# Swaps in a nanobody against ribosomal protein uS8

The target was small ribosomal subunit protein uS8 from Aquifex pyrophilus.

Target sequence: MSAVDPIADMFSAIKNAIMRRDAFLYVPSSKMKERILEVLKREGFIQDWEALKGEKYEEEFKKMKELAEKSPNPKMRRYLQQLIDYNKGTQYPLKIYLKYLDPKKRRSALTNIVRVSKGGRRVYAGVRTMPYVKRGLGIAIVSTDAGVMTDHEARKLRKGGEVIAFVW

Starting nanobody, numbered sequentially like the target: QVQLQESGGGLVQPGGSLRLSCAASGFTISSYFMSWVRQAPGEGREWVSSISAGSGRTYYADSVKGRFTIARDNVKNTLYLLMDSLKSDDTAVYYCARESIRFSGVYDSWGQGTQVTVSS

In silico complex, binder last:
Amino acid sequence: MSAVDPIADMFSAIKNAIMRRDAFLYVPSSKMKERILEVLKREGFIQDWEALKGEKYEEEFKKMKELAEKSPNPKMRRYLQQLIDYNKGTQYPLKIYLKYLDPKKRRSALTNIVRVSKGGRRVYAGVRTMPYVKRGLGIAIVSTDAGVMTDHEARKLRKGGEVIAFVW
Amino acid sequence: QVQLQESGGGLVQPGGSLRLSCAASGFTISSYFMSWVRQAPGEGREWVSSISAGSGRTYYADSVKGRFTIARDNVKNTLYLLMDSLKSDDTAVYYCARESIRFSGVYDSWGQGTQVTVSS
């Protein structure tokens, strides 16, 4: 996927990090990404997330620089480069803590996340047409005039909106 | 202080059913990712089932999927494991565990366990 869809890029990055059994990943910030991540955290698909601004950024950068200097693993240097690349202008890194069901990280809480509405084809649903994901075992992330929320929350508020993603 | 107390174990014949309970005190169970973990004699701990904070999403190990049901009663602050179609392989001590807030896979509180024995 090209850089034209930053939301899809975040979803791909999350899925790739899960396949590698990473504890966390970094993505460049946007307010929409933060709103989506808050839904994912609330629903238990990720463990946590945080915006790395100011002192939090400096602490993370220092810690990662030390790890990259001590480790032959190029992964730490890639993390350090991402912290540099994602902290430019008004942009800052988002750190996403991944959720696994067992201590050995064999099973992720997130099975899949699929981009639905795209720049070339926007997808909207009303309250009555709001889809159920995996017979209700998953969620749809919906952007409404009251905020970014799940299909369940949107139904309770009787609001439709743009269908951002399906998650299970 | 945080405490977890399991009950409901026992001896049951293959194909039988049991309901395990885990009474929690000192915290609200709906605020935490809660798990059942079992340990057979001479073996390591094996994750069985979990229920997420808030929405209550449920997860199951392949070995128990379709036979076990995890549930939570927020009024009684109690976690349950409903076990159906029990097999000899299910014989173990079953523990209730609470996951830490920040670190996935790290359990910061455990119960003492309850023995489940499946034998004819």

All structures and binding outcomes here were predicted, and none was measured.

## Candidate 1: F33Y + R57N

The binder's Phe33, in CDR1, rested on target Lys99 and Leu101. Its Arg57, in CDR2, formed a salt bridge with target Glu43, touched Phe45 and Gly138, and hydrogen-bonded to the Leu137 backbone.

The pair was predicted to be very unfavorable for binding, and the starting design remained the baseline. No reliable pose emerged. Short, neutral asparagine probably could not replace the salt bridge, though the tyrosine may also have contributed.

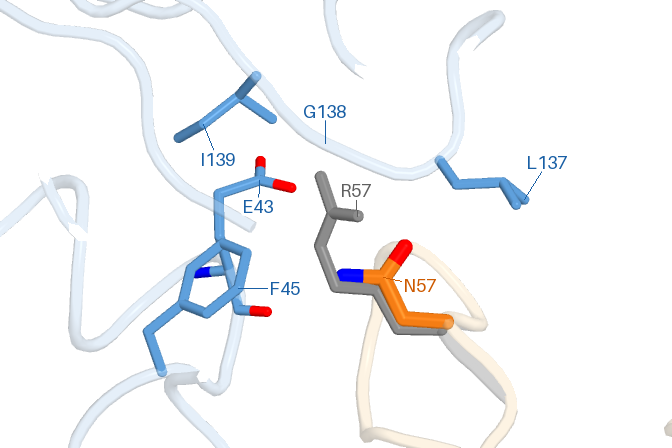
R57N laid onto the earlier pose, with the old side chain gray, the new one orange, and target Glu43, Phe45, Leu137 and Gly138 blue. Throughout, dashed lines are the polar contacts of just the one model drawn; a bond that most other predictions lack is treated as absent in the text.

## Candidate 2: F33Q

Glutamine replaced the binder ring that lay against target Lys99 and Leu101.

According to the model, F33Q likely diminished binding, and it was dropped. The binder could not be placed with confidence. A flexible polar chain plausibly covered the leucine and the lysine's hydrocarbon stem less well than a ring.

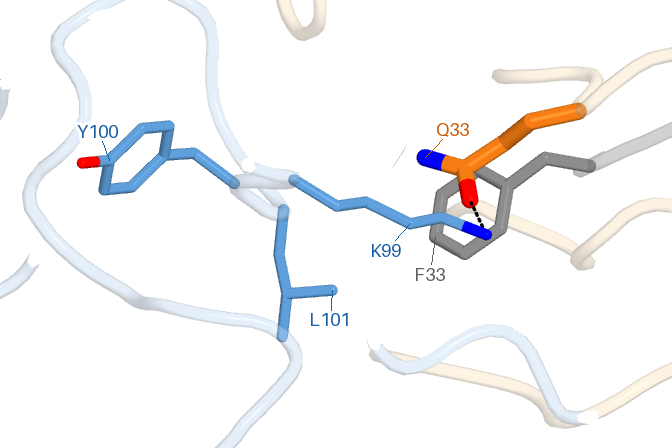
F33Q beside target Lys99, Tyr100 and Leu101.

## Candidate 3: I101P + G105E

In the binder's CDR3, Ile101 made a backbone hydrogen bond to target Gln47, while Gly105 grazed target Tyr100 and Pro103.

In this variant, predicted binding was far weaker than in the baseline, which was retained. Its pose was uncertain. Proline restricts the backbone and lacks an amide hydrogen, and glutamate may have repelled target Asp102, so either could have been responsible.

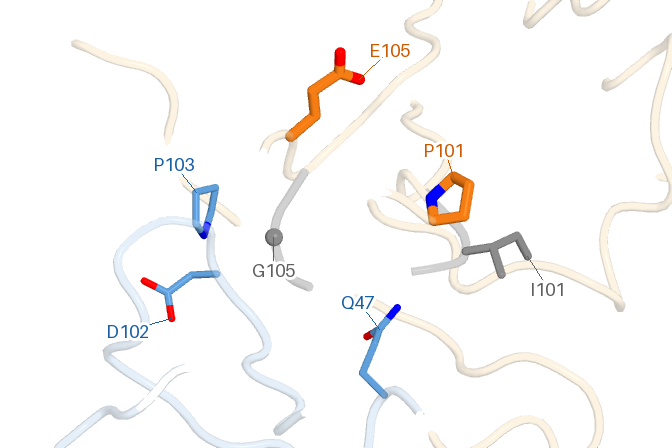
I101P + G105E overlaid on the earlier pose, with target Gln47, Asp102 and Pro103.

## Candidate 4: G105L

Binder Gly105, at the edge of target Tyr100 and Pro103, became leucine.

The model indicated improved binding, and G105L entered the baseline. The leucine packed against target Tyr100, Leu101, Asp102 and Pro103. It likely filled space that glycine had left empty, burying nonpolar surface along this loop.

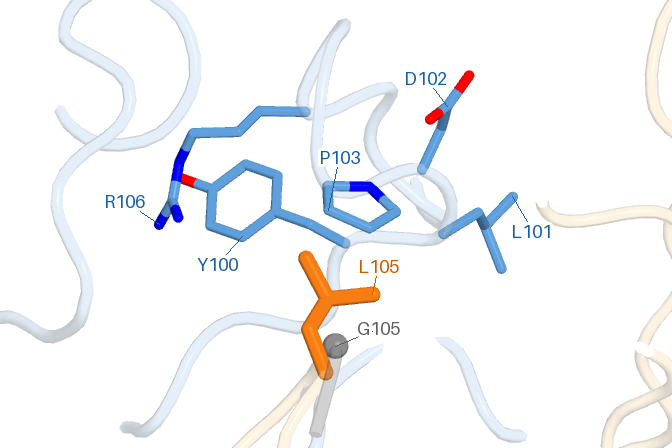
G105L with target Tyr100 through Pro103 and Arg106.

## Candidate 5: I101L + S104R

Binder Ile101 held target Gln47 through its backbone. Ser104, also in CDR3, touched target Gln47 and Lys99 and hydrogen-bonded to Lys99 and the Tyr100 backbone.

Together the swaps were computed to be highly unfavorable and were set aside. No dependable pose was found. Arginine may have been too long and too positive for a place beside target Lys99.

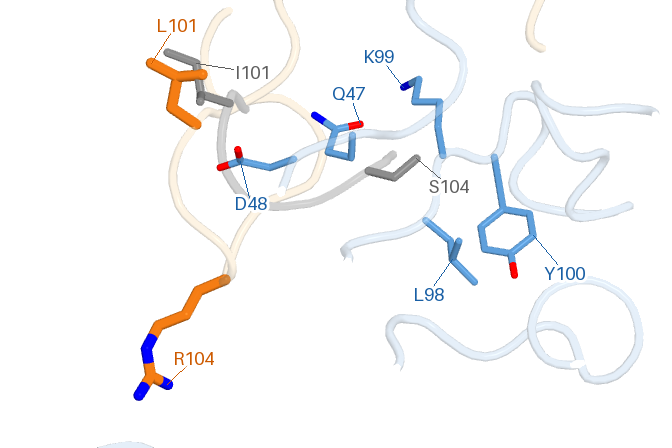
I101L + S104R superimposed on the earlier pose, near target Gln47, Lys99 and Tyr100.

## Candidate 6: S55R + R57T

In CDR2, binder Ser55 leaned on target Glu43. Binder Arg57 paired with that glutamate, touched target Phe45, and hydrogen-bonded to the Glu43 and Leu137 backbones.

By the model's account, the pair likely diminished binding sharply, so the baseline stood. The binder's placement was unresolved. An arginine at position 55 apparently could not stand in for the one at 57, suggesting that geometry mattered as well as charge.

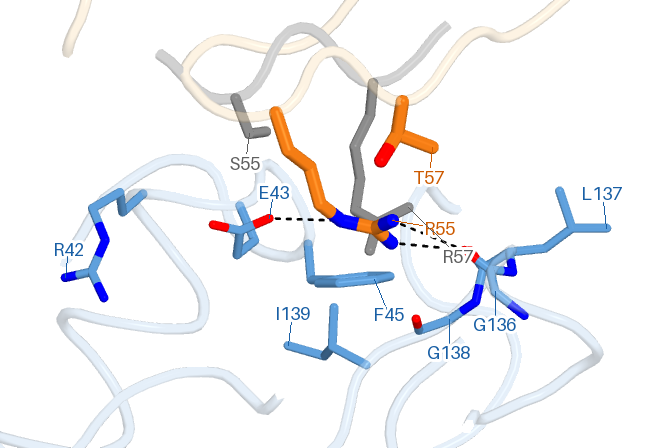
S55R + R57T with target Arg42, Glu43, Phe45 and Leu137.

## Candidate 7: S55K + R102W

Binder Ser55 contacted target Glu43, while CDR3's Arg102 only brushed target Gln47 and Tyr97.

Modelled binding was much weaker than in the baseline, and neither swap was kept. There was no trustworthy pose to explain why. Lysine might have repelled target Arg42, or tryptophan might have disturbed CDR3.

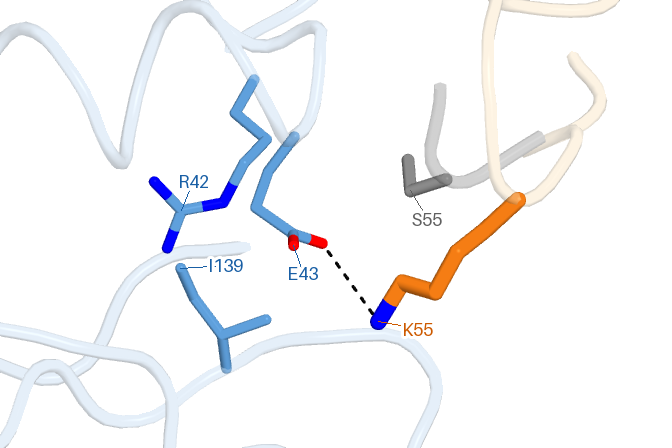
S55K near target Arg42, Glu43 and Ile139.

## Candidate 8: F33W + S104N

Binder Phe33 covered target Lys99 and Leu101. Binder Ser104 sat against target Gln47 and Lys99, with hydrogen bonds to Lys99 and the Tyr100 backbone.

The prediction was improved binding, and both swaps joined G105L in the baseline. Trp33 kept the old contacts, added target Gly44 and Ala109, and hydrogen-bonded to the Gly44 backbone. Asn104 retained the bond to target Tyr100 and now also packed against it.

Elsewhere, binder Ser55 gained a backbone hydrogen bond to target Glu43, framework Trp47 left target Leu101 and Asp102, and binder Arg57 lost its bond to target Leu137. The larger side chains probably fitted more fully, but their contributions could not be separated.

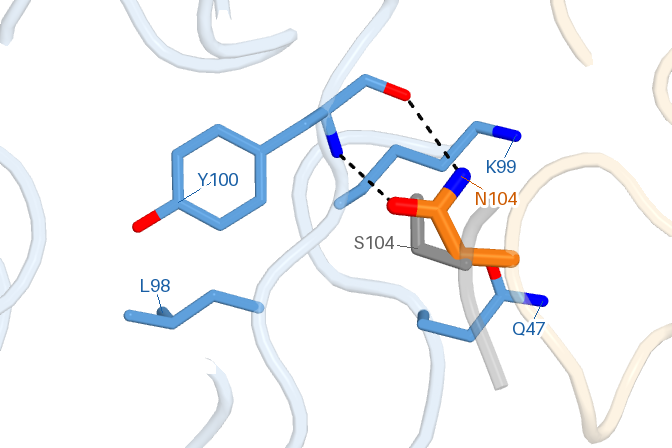
S104N among target Gln47, Leu98, Lys99 and Tyr100.

## Candidate 9: Y59F + L105W

Binder Tyr59, in CDR2, touched target Leu101, and binder Leu105 lay along target Leu101, Asp102 and Pro103.

The combination was predicted to be strongly unfavorable and was discarded. It yielded no convincing pose. Tryptophan may have overfilled the space that suited leucine, although losing the tyrosine hydroxyl could also have mattered.

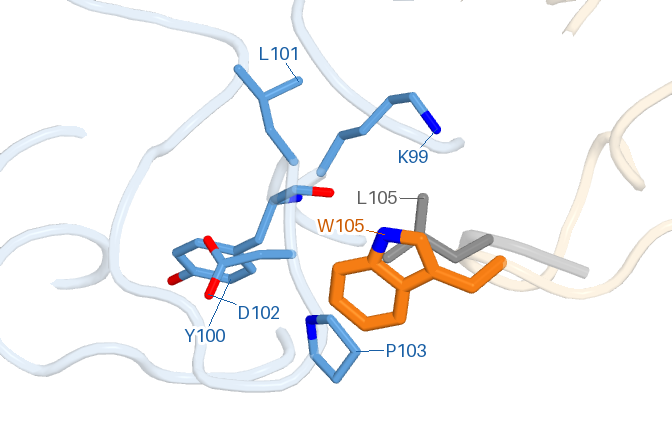
L105W beside target Lys99 through Pro103.

## Candidate 10: S55D + L105I

Binder Ser55 hydrogen-bonded to target Glu43 through both backbone and side chain. Binder Leu105 rested on target Leu101 through Pro103.

The model suggested that these swaps greatly diminished binding, leaving the baseline unchanged. No pose was well supported. Aspartate likely put a negative charge against target Glu43, and isoleucine's branch near the backbone may have altered the packing.

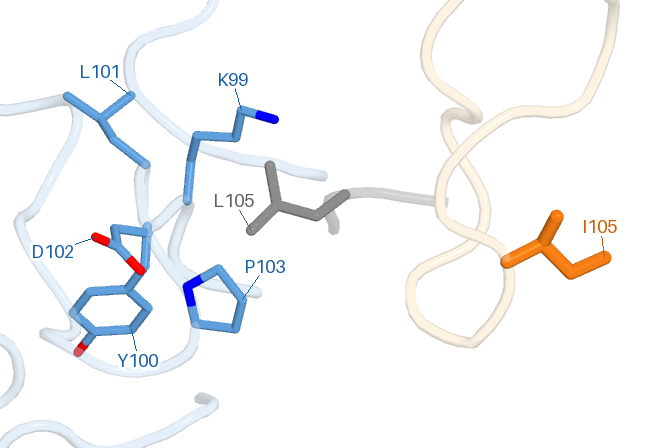
L105I laid onto the earlier pose, with target Lys99 through Pro103.

## Candidate 11: N104L + L105I

Binder Asn104 contacted target Gln47, Lys99 and Tyr100, hydrogen-bonding to the Tyr100 backbone. Its neighbor Leu105 covered target Leu101 through Pro103.

This variant was expected to bind far more weakly than the baseline and was not adopted. Its contacts could not be assigned reliably. Leucine resembles asparagine in size but cannot make side-chain hydrogen bonds, a possible cost alongside the changed shape at 105.

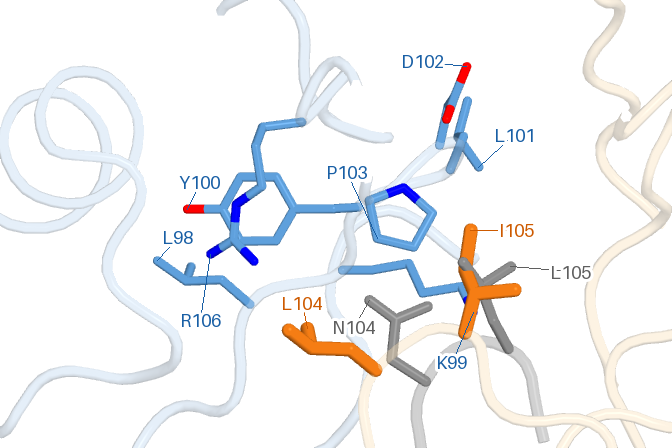
N104L + L105I with target Leu98 through Pro103.

## Candidate 12: F103P + N104D

CDR3's Phe103 scarcely reached target Gln47. Binder Asn104 nestled among target Gln47, Lys99 and Tyr100.

Model output pointed to severely impaired binding, and the baseline stayed. The complex had no clear arrangement. Proline may have bent CDR3, while aspartate lacks the amide donor that asparagine could offer the target backbone.

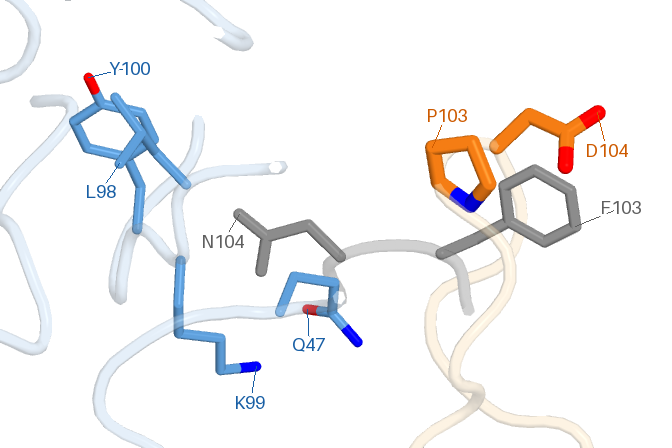
F103P + N104D overlaid on the earlier pose, with target Gln47 and Leu98 through Tyr100.

## Candidate 13: S52D + N104D

Binder Ser52, in CDR2, lightly touched target Glu43, and binder Asn104 hydrogen-bonded to the target's Tyr100 backbone.

The two aspartates were computed to be very unfavorable and were dropped. Again the pose was unreliable. N104D was a shared suspect with the previous candidate, but repulsion between binder Asp52 and target Glu43 was also plausible.

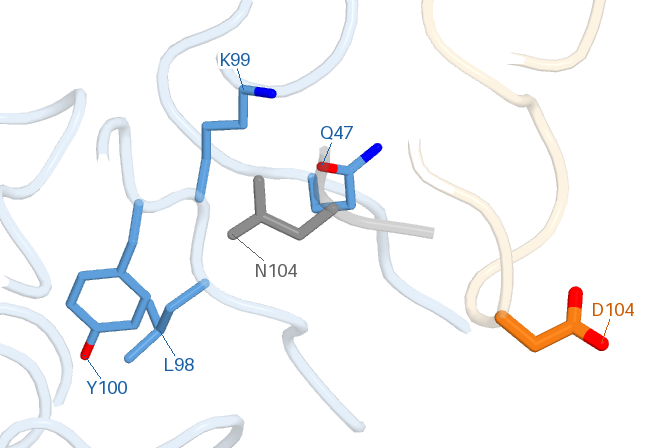
N104D superimposed on the earlier pose, near target Gln47, Lys99 and Tyr100.

## Candidate 14: E99L

Binder Glu99, in CDR3, formed a salt bridge with target Lys99.

Judging from the model, E99L likely diminished binding by a wide margin, so glutamate stayed. No credible pose remained. As a lone swap, it suggested that the lysine needed a charged partner, which a nonpolar side chain could not provide.

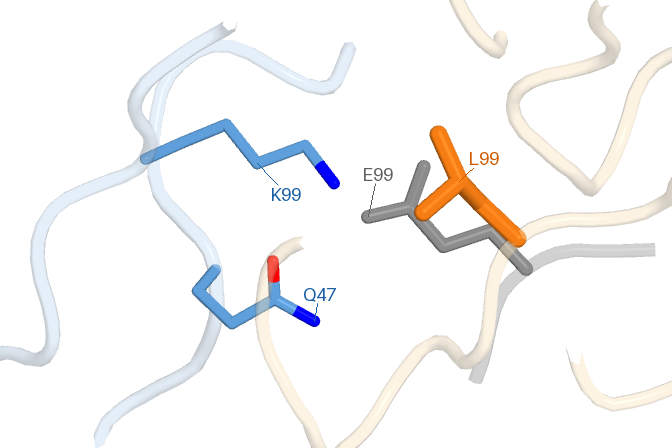
E99L with target Gln47 and Lys99.

## Candidate 15: A53L + I101L

Binder Ala53, in CDR2, skimmed target Arg42, Glu43 and Gly44. Binder Ile101 made its backbone hydrogen bond to target Gln47.

Predicted binding was stronger than in the baseline, and both swaps were carried forward. Leu53 packed against all three residues that alanine had skimmed, and binder Leu101 preserved the Gln47 bond. Binder Arg57 regained its salt bridge with target Glu43, while Trp33 lost its hydrogen bond to target Gly44. The added packing was a plausible cause, though neither swap was tested alone.

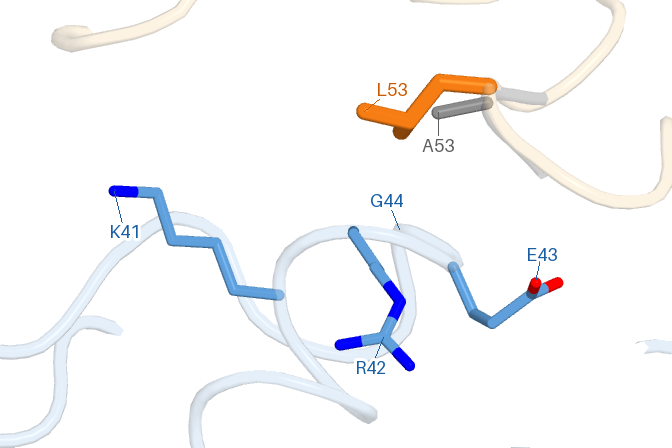
A53L beside target Lys41 through Gly44.

## Candidate 16: N104S + L105G

Two binder positions returned to their starting residues. Asn104 had packed against and hydrogen-bonded to target Lys99 and Tyr100, and Leu105 had covered target Leu101 through Pro103.

The model reported heavily impaired binding, and the baseline was retained. Ser104 touched target Gln47 and Lys99 and kept the Tyr100 backbone bond, but not the bond to Lys99. Gly105 hardly reached the target.

Binder Leu53 also lost its packing, and framework Lys65 approached the like-charged target Arg107. Binder Trp47 and Tyr59 gained contacts with target Leu101 and Ala109, respectively. The smaller CDR3 side chains seemingly let the whole binder shift.

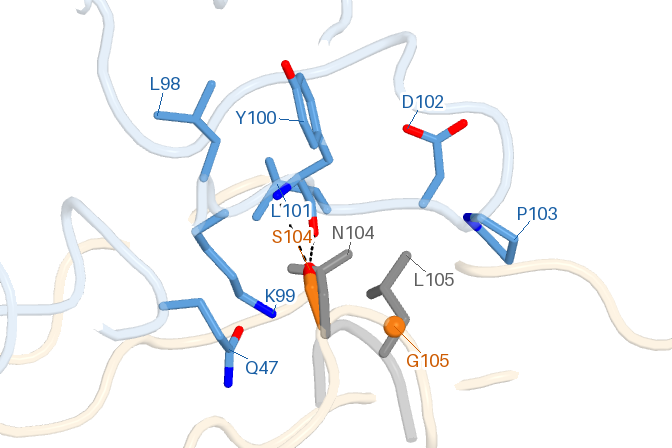
N104S + L105G with target Gln47 and Leu98 through Pro103.

## F33W + A53L + I101L + S104N + G105L

Candidate 15 was the best design overall. Its predicted binding was far better than that of the start, with moderate confidence in the interface.

Final sequence: QVQLQESGGGLVQPGGSLRLSCAASGFTISSYWMSWVRQAPGEGREWVSSISLGSGRTYYADSVKGRFTIARDNVKNTLYLLMDSLKSDDTAVYYCARESLRFNLVYDSWGQGTQVTVSS

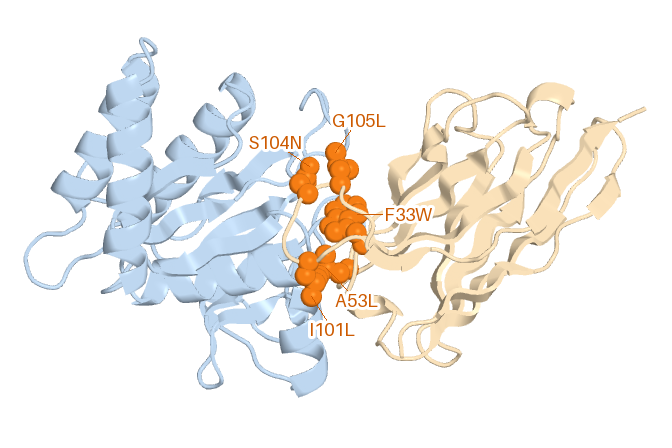
The final complex, with the target pale blue, the binder pale orange, and side chains differing from the start as orange spheres.

## What the predictions favored

For packing, the predictions favored an aromatic ring at binder position 33, over target Lys99 and Leu101, and leucine at 105, along target Leu101 through Pro103. The best design also set binder Leu53 against target Arg42 through Gly44.

For polar contacts, they favored binder Glu99 opposite target Lys99, and binder Arg57 and Ser55 at target Glu43. A compact, neutral hydrogen-bonding residue suited binder position 104, and the backbone of binder residues 100 and 101 held target Gln47.

Single swaps argued against glutamine at binder position 33, leucine at 99 and glycine at 105. Paired swaps gave less certain warnings against replacing Arg57, putting proline at 101 or 103, adding charge at 52, 55, 104 or 105, making 104 nonpolar, and using tryptophan or isoleucine at 105.